Engineer: The target is YtxJ, a bacterial redox-active protein of the bacillithiol system. The site is a helical surface rich in charged side chains, and the binder is a nanobody.

Target sequence: MGLKKILFGNTNEKPSKFNWKELETIEQLDTIEKESYSKPVLIFKHSTRCGISRSVLKAFEKQFKDLHADFYYLDLLNHRDISNEIASRYNVVHQSPQLLILKDGKVVKHDSHYNLLELKAAIE

Starting nanobody: QVQLVESGGGLVRTGGSLRLSCAASGSGYSFGDMKWYRQAPGLQREWIATIFRDGSTVYASSVEGRFTGSRENEETVYLYLNNLEPEDTAVYYCEVRLLRGGARYWGQGTQVTVSS

Folding the sequences together gives this model.
Amino acid sequence: MGLKKILFGNTNEKPSKFNWKELETIEQLDTIEKESYSKPVLIFKHSTRCGISRSVLKAFEKQFKDLHADFYYLDLLNHRDISNEIASRYNVVHQSPQLLILKDGKVVKHDSHYNLLELKAAIE
Amino acid sequence: QVQLVESGGGLVRTGGSLRLSCAASGSGYSFGDMKWYRQAPGLQREWIATIFRDGSTVYASSVEGRFTGSRENEETVYLYLNNLEPEDTAVYYCEVRLLRGGARYWGQGTQVTVSS
Repeated sequence: MGLKKILFGNTNEKPSKFNWKELETIEQLDTIEKESYSKPVLIFKHSTRCGISRSVLKAFEKQFKDLHADFYYLDLLNHRDISNEIASRYNVVHQSPQLLILKDGKVVKHDSHYNLLELKAAIE
Repeated sequence: QVQLVESGGGLVRTGGSLRLSCAASGSGYSFGDMKWYRQAPGLQREWIATIFRDGSTVYASSVEGRFTGSRENEETVYLYLNNLEPEDTAVYYCEVRLLRGGARYWGQGTQVTVSS
């Protein structure tokens, strides 16, 4: 048994089964708002260069995988403009990592860092 | 600098119809989603429809099937009120969000009165 297999397998590096939609354009925010009238939409802001953000992302995927919602992933390294538009549109100060929950055209809850994991109860 | 004006309200009999209009204006601005609300006497303001830039529309359950929203262009939307009932009596308001940023503007409202 190789050391790489132990470290790699124990770090949850296996392929994600999470059904992410990528948030890559400001125009998608209109689509997201429309969807929020049918079921909750969750936007996860992630920085690929931040260790805390990666750890929170992996925990989020484990804890939220069975939730009935649409899940959007925002790559902050490449899309800071979209993060700024979200902050302006919904009056939510930008954080990283950050989770926003949209229902009926509004951000009903948001939180950041490890605390965002506690928001699953707000949806259920 | 941004103005939002509703029109088309009036007095109508039960079962009647009206068309409301909402026009946004302001040099240098682009407009995002436009929403319709209403407020009946003694009640809280109620969201009734959202009309997106592409013309697609979502409705509150209280009006779905009777009210239809449409979008003529970036600045102008309509709300068609059909099969009106006395409980639809309210001041109808339009709200617009700027395409970029979070600024919202409200109109003055237009009165709809449905008589028996």

Analyst: Every structure and outcome here is computed, and none has experimental confirmation. Numbering runs sequentially along each chain rather than following an antibody scheme. Each mutant is built on the best nanobody so far, the template.

Engineer: Do T50->E and R100->L raise, lower or preserve binding?

Analyst: They lower predicted binding sharply. Framework T50 hydrogen-bonds to target Y37, while R100 in the CDR3 loop only grazes target I26 and E85. The mutant has no reliable placement, and neither mutation can be singled out.

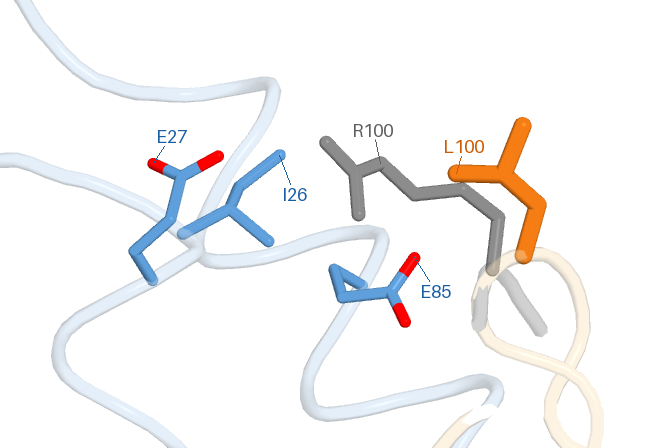
R100->L is overlaid on the template near target I26, E27 and E85, with the old side chain gray, the new orange and target residues blue. These views use one predicted model apiece and draw its polar contacts as dashes; the text counts only contacts that most of the models share.

Engineer: How do F52->Y and R100->I alter recognition?

Analyst: Predicted recognition worsens greatly. F52 in CDR2 rests against target K34 and Y37. An added hydroxyl might be hard to bury there, but the new contacts are uncertain and R100 changes too.

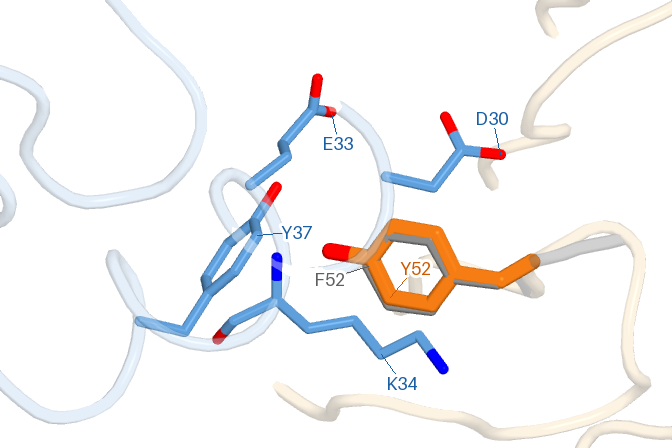
F52->Y is overlaid on the template beside target D30, E33, K34 and Y37.

Engineer: Briefly, how do K35->N, T50->M and G101->T change binding?

Analyst: They severely erode modelled binding, leaving no dependable pose. K35 in CDR1 brushes target E33, Y37 and G105, and binder G101 makes a backbone hydrogen bond to target E85. Methionine also lacks the hydroxyl of T50, so several causes are possible.

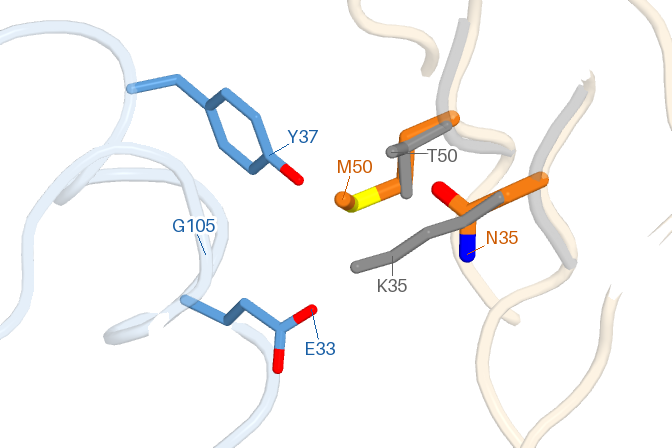
K35->N and T50->M are overlaid on the template near target E33, Y37 and G105.

Engineer: Is D54->W with G101->D and G102->Q an upgrade or a downgrade?

Analyst: A large predicted downgrade, with uncertain docking. Tryptophan cannot keep the salt bridge from D54 in CDR2 to target K34. Both CDR3 glycines also gain side chains, including an acid that might repel target E85.

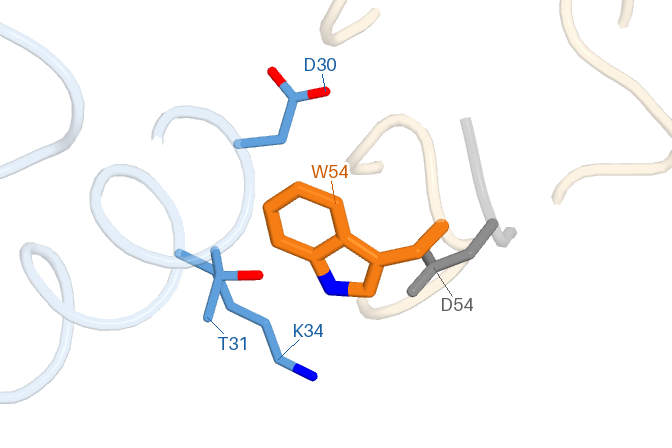
D54->W is shown with target D30, T31 and K34.

Engineer: Does G102->S alone improve binding?

Analyst: No, predicted binding is far worse, and no clear pose emerges. G102 shares a backbone-to-backbone hydrogen bond with target S88. Serine has the same backbone groups, so this loop may need glycine's flexibility or small size.

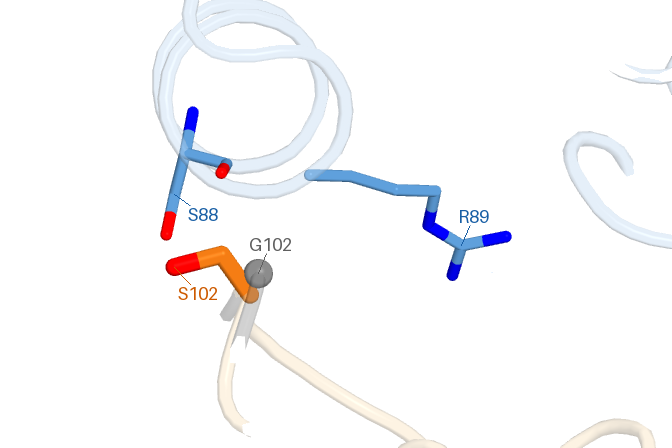
G102->S is shown with target S88 and R89.

Engineer: Do D54->E and L99->F raise, lower or preserve binding?

Analyst: They lower it steeply in the prediction. Glutamate keeps the charge that pairs with target K34 but reaches farther. Phenylalanine enlarges a CDR3 residue that only skims target E85 and R89. Without a trustworthy pose, the cause stays open.

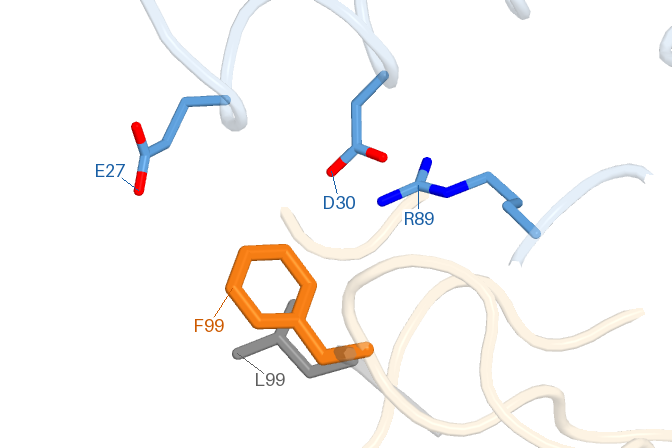
L99->F is overlaid on the template near target E27, D30 and R89.

Engineer: How does D33->G alter recognition?

Analyst: Modelled recognition worsens, and the placement becomes uncertain. D33 in CDR1 sits near the like charge of target E33, so the contacts do not explain this loss. Perhaps glycine loosens the loop enough to outweigh any relief.

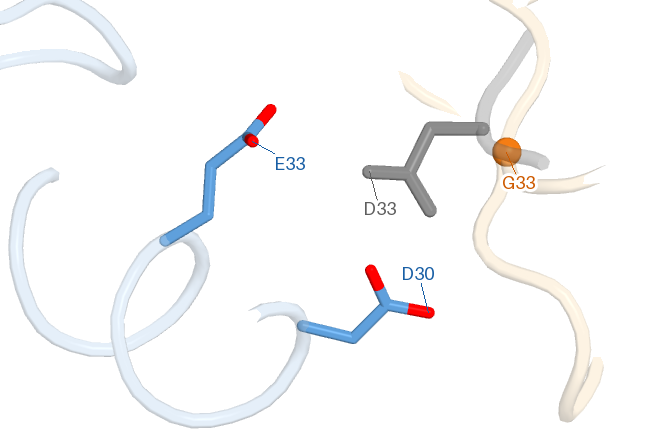
D33->G is shown with target D30 and E33.

Engineer: What does F52->L do to binding?

Analyst: It erodes predicted binding badly, with no convincing pose. Leucine remains hydrophobic, which suggests that packing against target K34 and Y37 depends on the ring's size or flat shape.

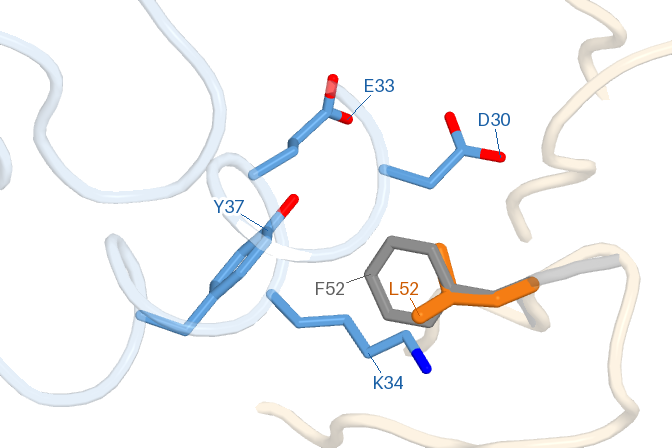
F52->L is overlaid on the template beside target D30, E33, K34 and Y37.

Engineer: Is F52->V with S56->M and G101->Y an upgrade or a downgrade?

Analyst: A major computed downgrade. CDR2 loses the F52 ring and the S56 hydroxyl, both at positions contacting target K34, while tyrosine adds bulk near target E85. Where this mutant would sit is unclear.

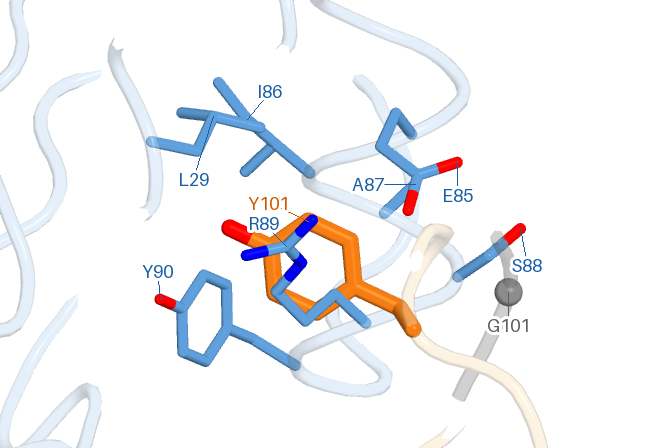
G101->Y is overlaid on the template near target L29 and E85 through Y90.

Engineer: Do L99->F, R100->K and G102->N improve binding?

Analyst: No, expected binding is much worse, and the new contacts are unresolved. Binder L99 and R100 make only light contact, whereas G102 bonds to target S88. Losing that glycine is a plausible cause, given the serine result.

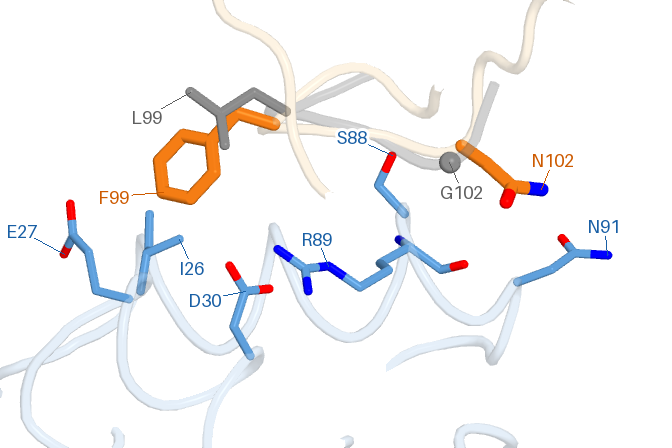
L99->F and G102->N are shown with target I26, E27, D30, S88, R89 and N91.

Engineer: Do F52->W, R100->E and G102->A raise, lower or preserve binding?

Analyst: They greatly lower predicted binding, leaving no credible arrangement. The ring against target K34 grows, an acid replaces a base near target E85, and the glycine by target S88 goes again. Any of these could contribute.

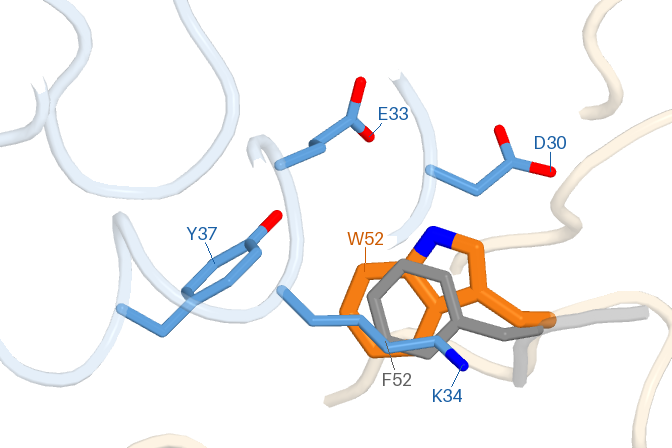
F52->W is shown with target D30, E33, K34 and Y37.

Engineer: How do S30->D, L99->W and R100->K alter recognition?

Analyst: Predicted recognition improves greatly, and this becomes the template. Where leucine made glancing contact, W99 lies against target I26, E27 and D30. Its broad ring plausibly covers the isoleucine and the acids' carbon stems, though no mutant isolates it. Binder position 30 in CDR1 still has no lasting contact, and K100 stays peripheral. Binder F52 gains packing on target D30, while the hydrogen bonds from T50 to target Y37 and from G102 to target S88 disappear.

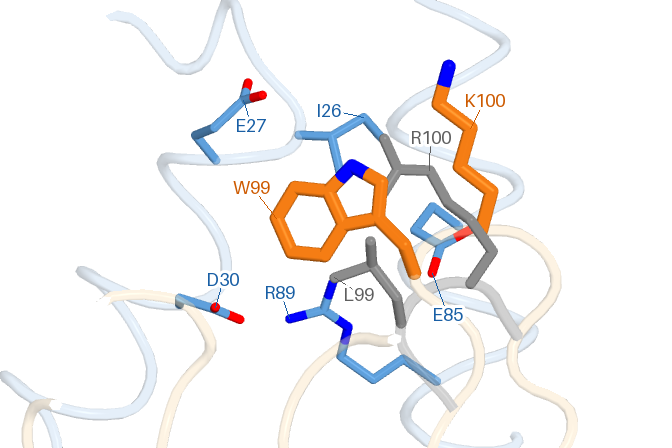
L99->W and R100->K are shown with target I26, E27, D30, E85 and R89.

Engineer: How do S56->D, T57->V and W99->Y change binding?

Analyst: They strongly erode modelled binding. Binder D56 trades serine's hydrogen bond for packing and a salt bridge with target K34, T50 regains its bond to target Y37, and position 57 in CDR2 has no steady contact either way. However, Y99 only brushes target E27, D30, E85 and R89. Losing tryptophan's packing may outweigh the polar gains.

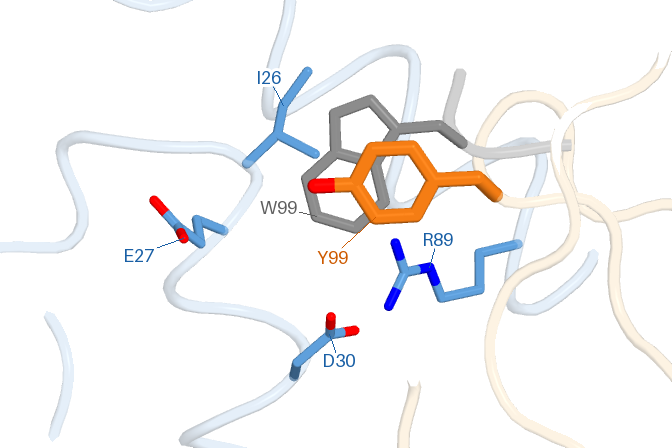
W99->Y is shown with target I26, E27, D30 and R89.

Engineer: Is F52->M an upgrade or a downgrade?

Analyst: A steep predicted downgrade, with no settled pose. In this template F52 nestles against target D30, E33 and K34. Flexible methionine, like leucine, seems a poor substitute for a rigid ring.

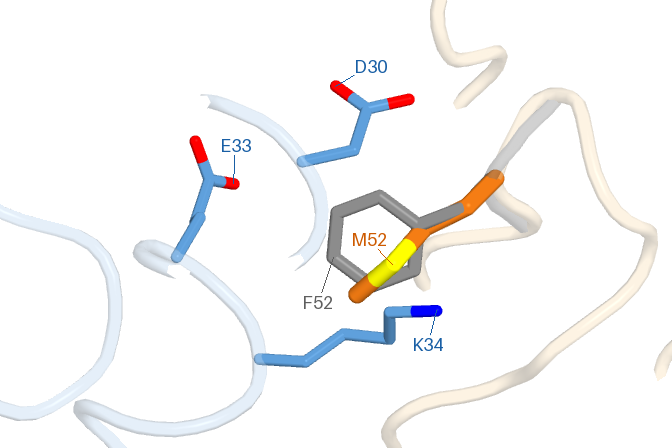
F52->M is overlaid on the template beside target D30, E33 and K34.

Engineer: Does S56->Y improve binding?

Analyst: Yes, predicted binding improves, and the mutation joins the template. The hydrogen bond to target K34 gives way to packing, probably because lysine's long carbon chain suits an aromatic face. Binder D33 also loses an unfavorable approach to target D30.

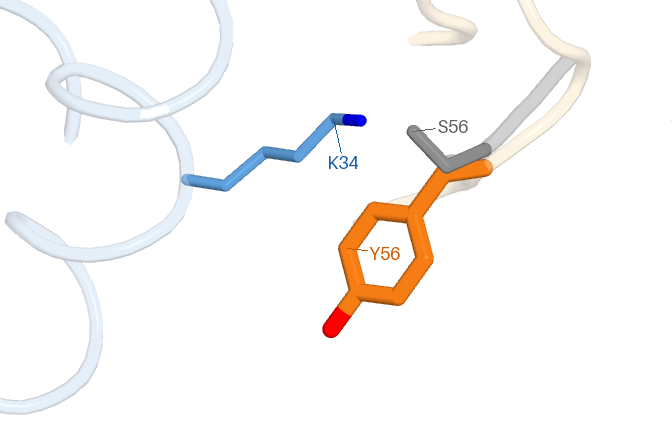
S56->Y is shown with target K34.

Engineer: Does Y56->V raise, lower or preserve binding?

Analyst: It lowers computed binding, so tyrosine stays. The nanobody takes a different pose, with V56 against target K109, A122 and E124. Valine may be too small to hold the contact with target K34.

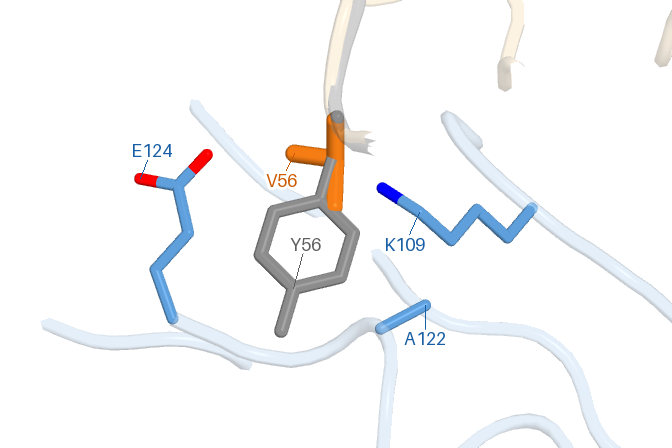
Y56->V is shown near target K109, A122 and E124, with the template laid onto the mutant's pose.

Engineer: How do D33->T and T57->V alter recognition?

Analyst: Predicted recognition improves, and both are kept. Binder T33 lightly touches target D30 and removes the like charge near target E33. Unlike glycine, threonine may ease repulsion while keeping the loop ordered. V57 still lacks steady contact, but an indirect contribution is possible. Binder W99 gains a backbone hydrogen bond to target R89, and binder R104 bonds to that residue's backbone.

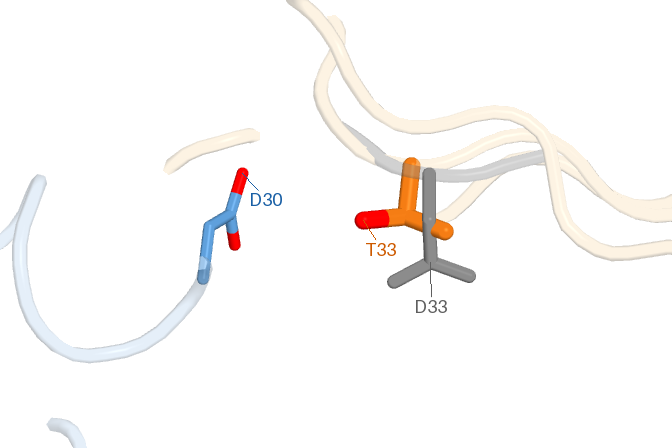
D33->T is shown with target D30.

Engineer: Which design is best overall?

Analyst: The one carrying S30->D, D33->T, S56->Y, T57->V, L99->W and R100->K. It is predicted to bind far better than the start, with a confidently modelled interface.

Final sequence: QVQLVESGGGLVRTGGSLRLSCAASGSGYDFGTMKWYRQAPGLQREWIATIFRDGYVVYASSVEGRFTGSRENEETVYLYLNNLEPEDTAVYYCEVRLWKGGARYWGQGTQVTVSS

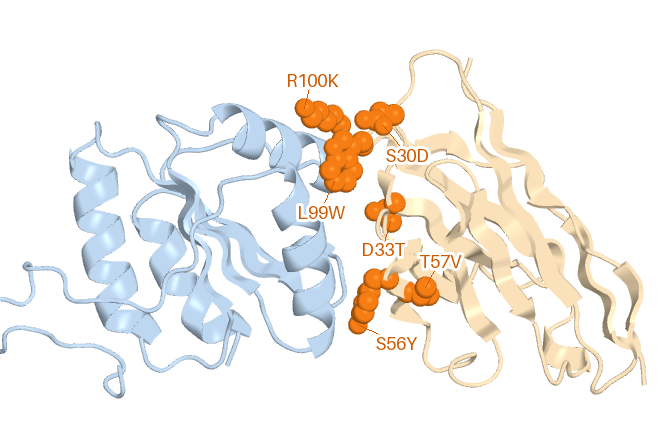
The final complex shows the target in pale blue and the binder in pale orange, with side chains that differ from the start as orange spheres.

Engineer: What does this target want from a binder?

Analyst: Despite the site's charge, the predictions favor aromatic packing: phenylalanine at binder position 52 against target D30, E33 and K34, tyrosine at 56 on target K34, and tryptophan at 99 across target I26, E27 and D30.

Around them, binder D54 pairs with target K34, and the backbone of binder G101 bonds to target E85. Framework W47 and V58 cover target Y37, while binder R97 and R104 engage target R89, although no mutant tests those four. A small neutral side chain such as threonine appears to suit binder position 33, which faces acids.

The predictions argue against leucine or methionine at binder position 52, valine at 56, glycine at 33 and, at least in the starting loop, replacing G102. They also caution against trading broad packing for an extra salt bridge.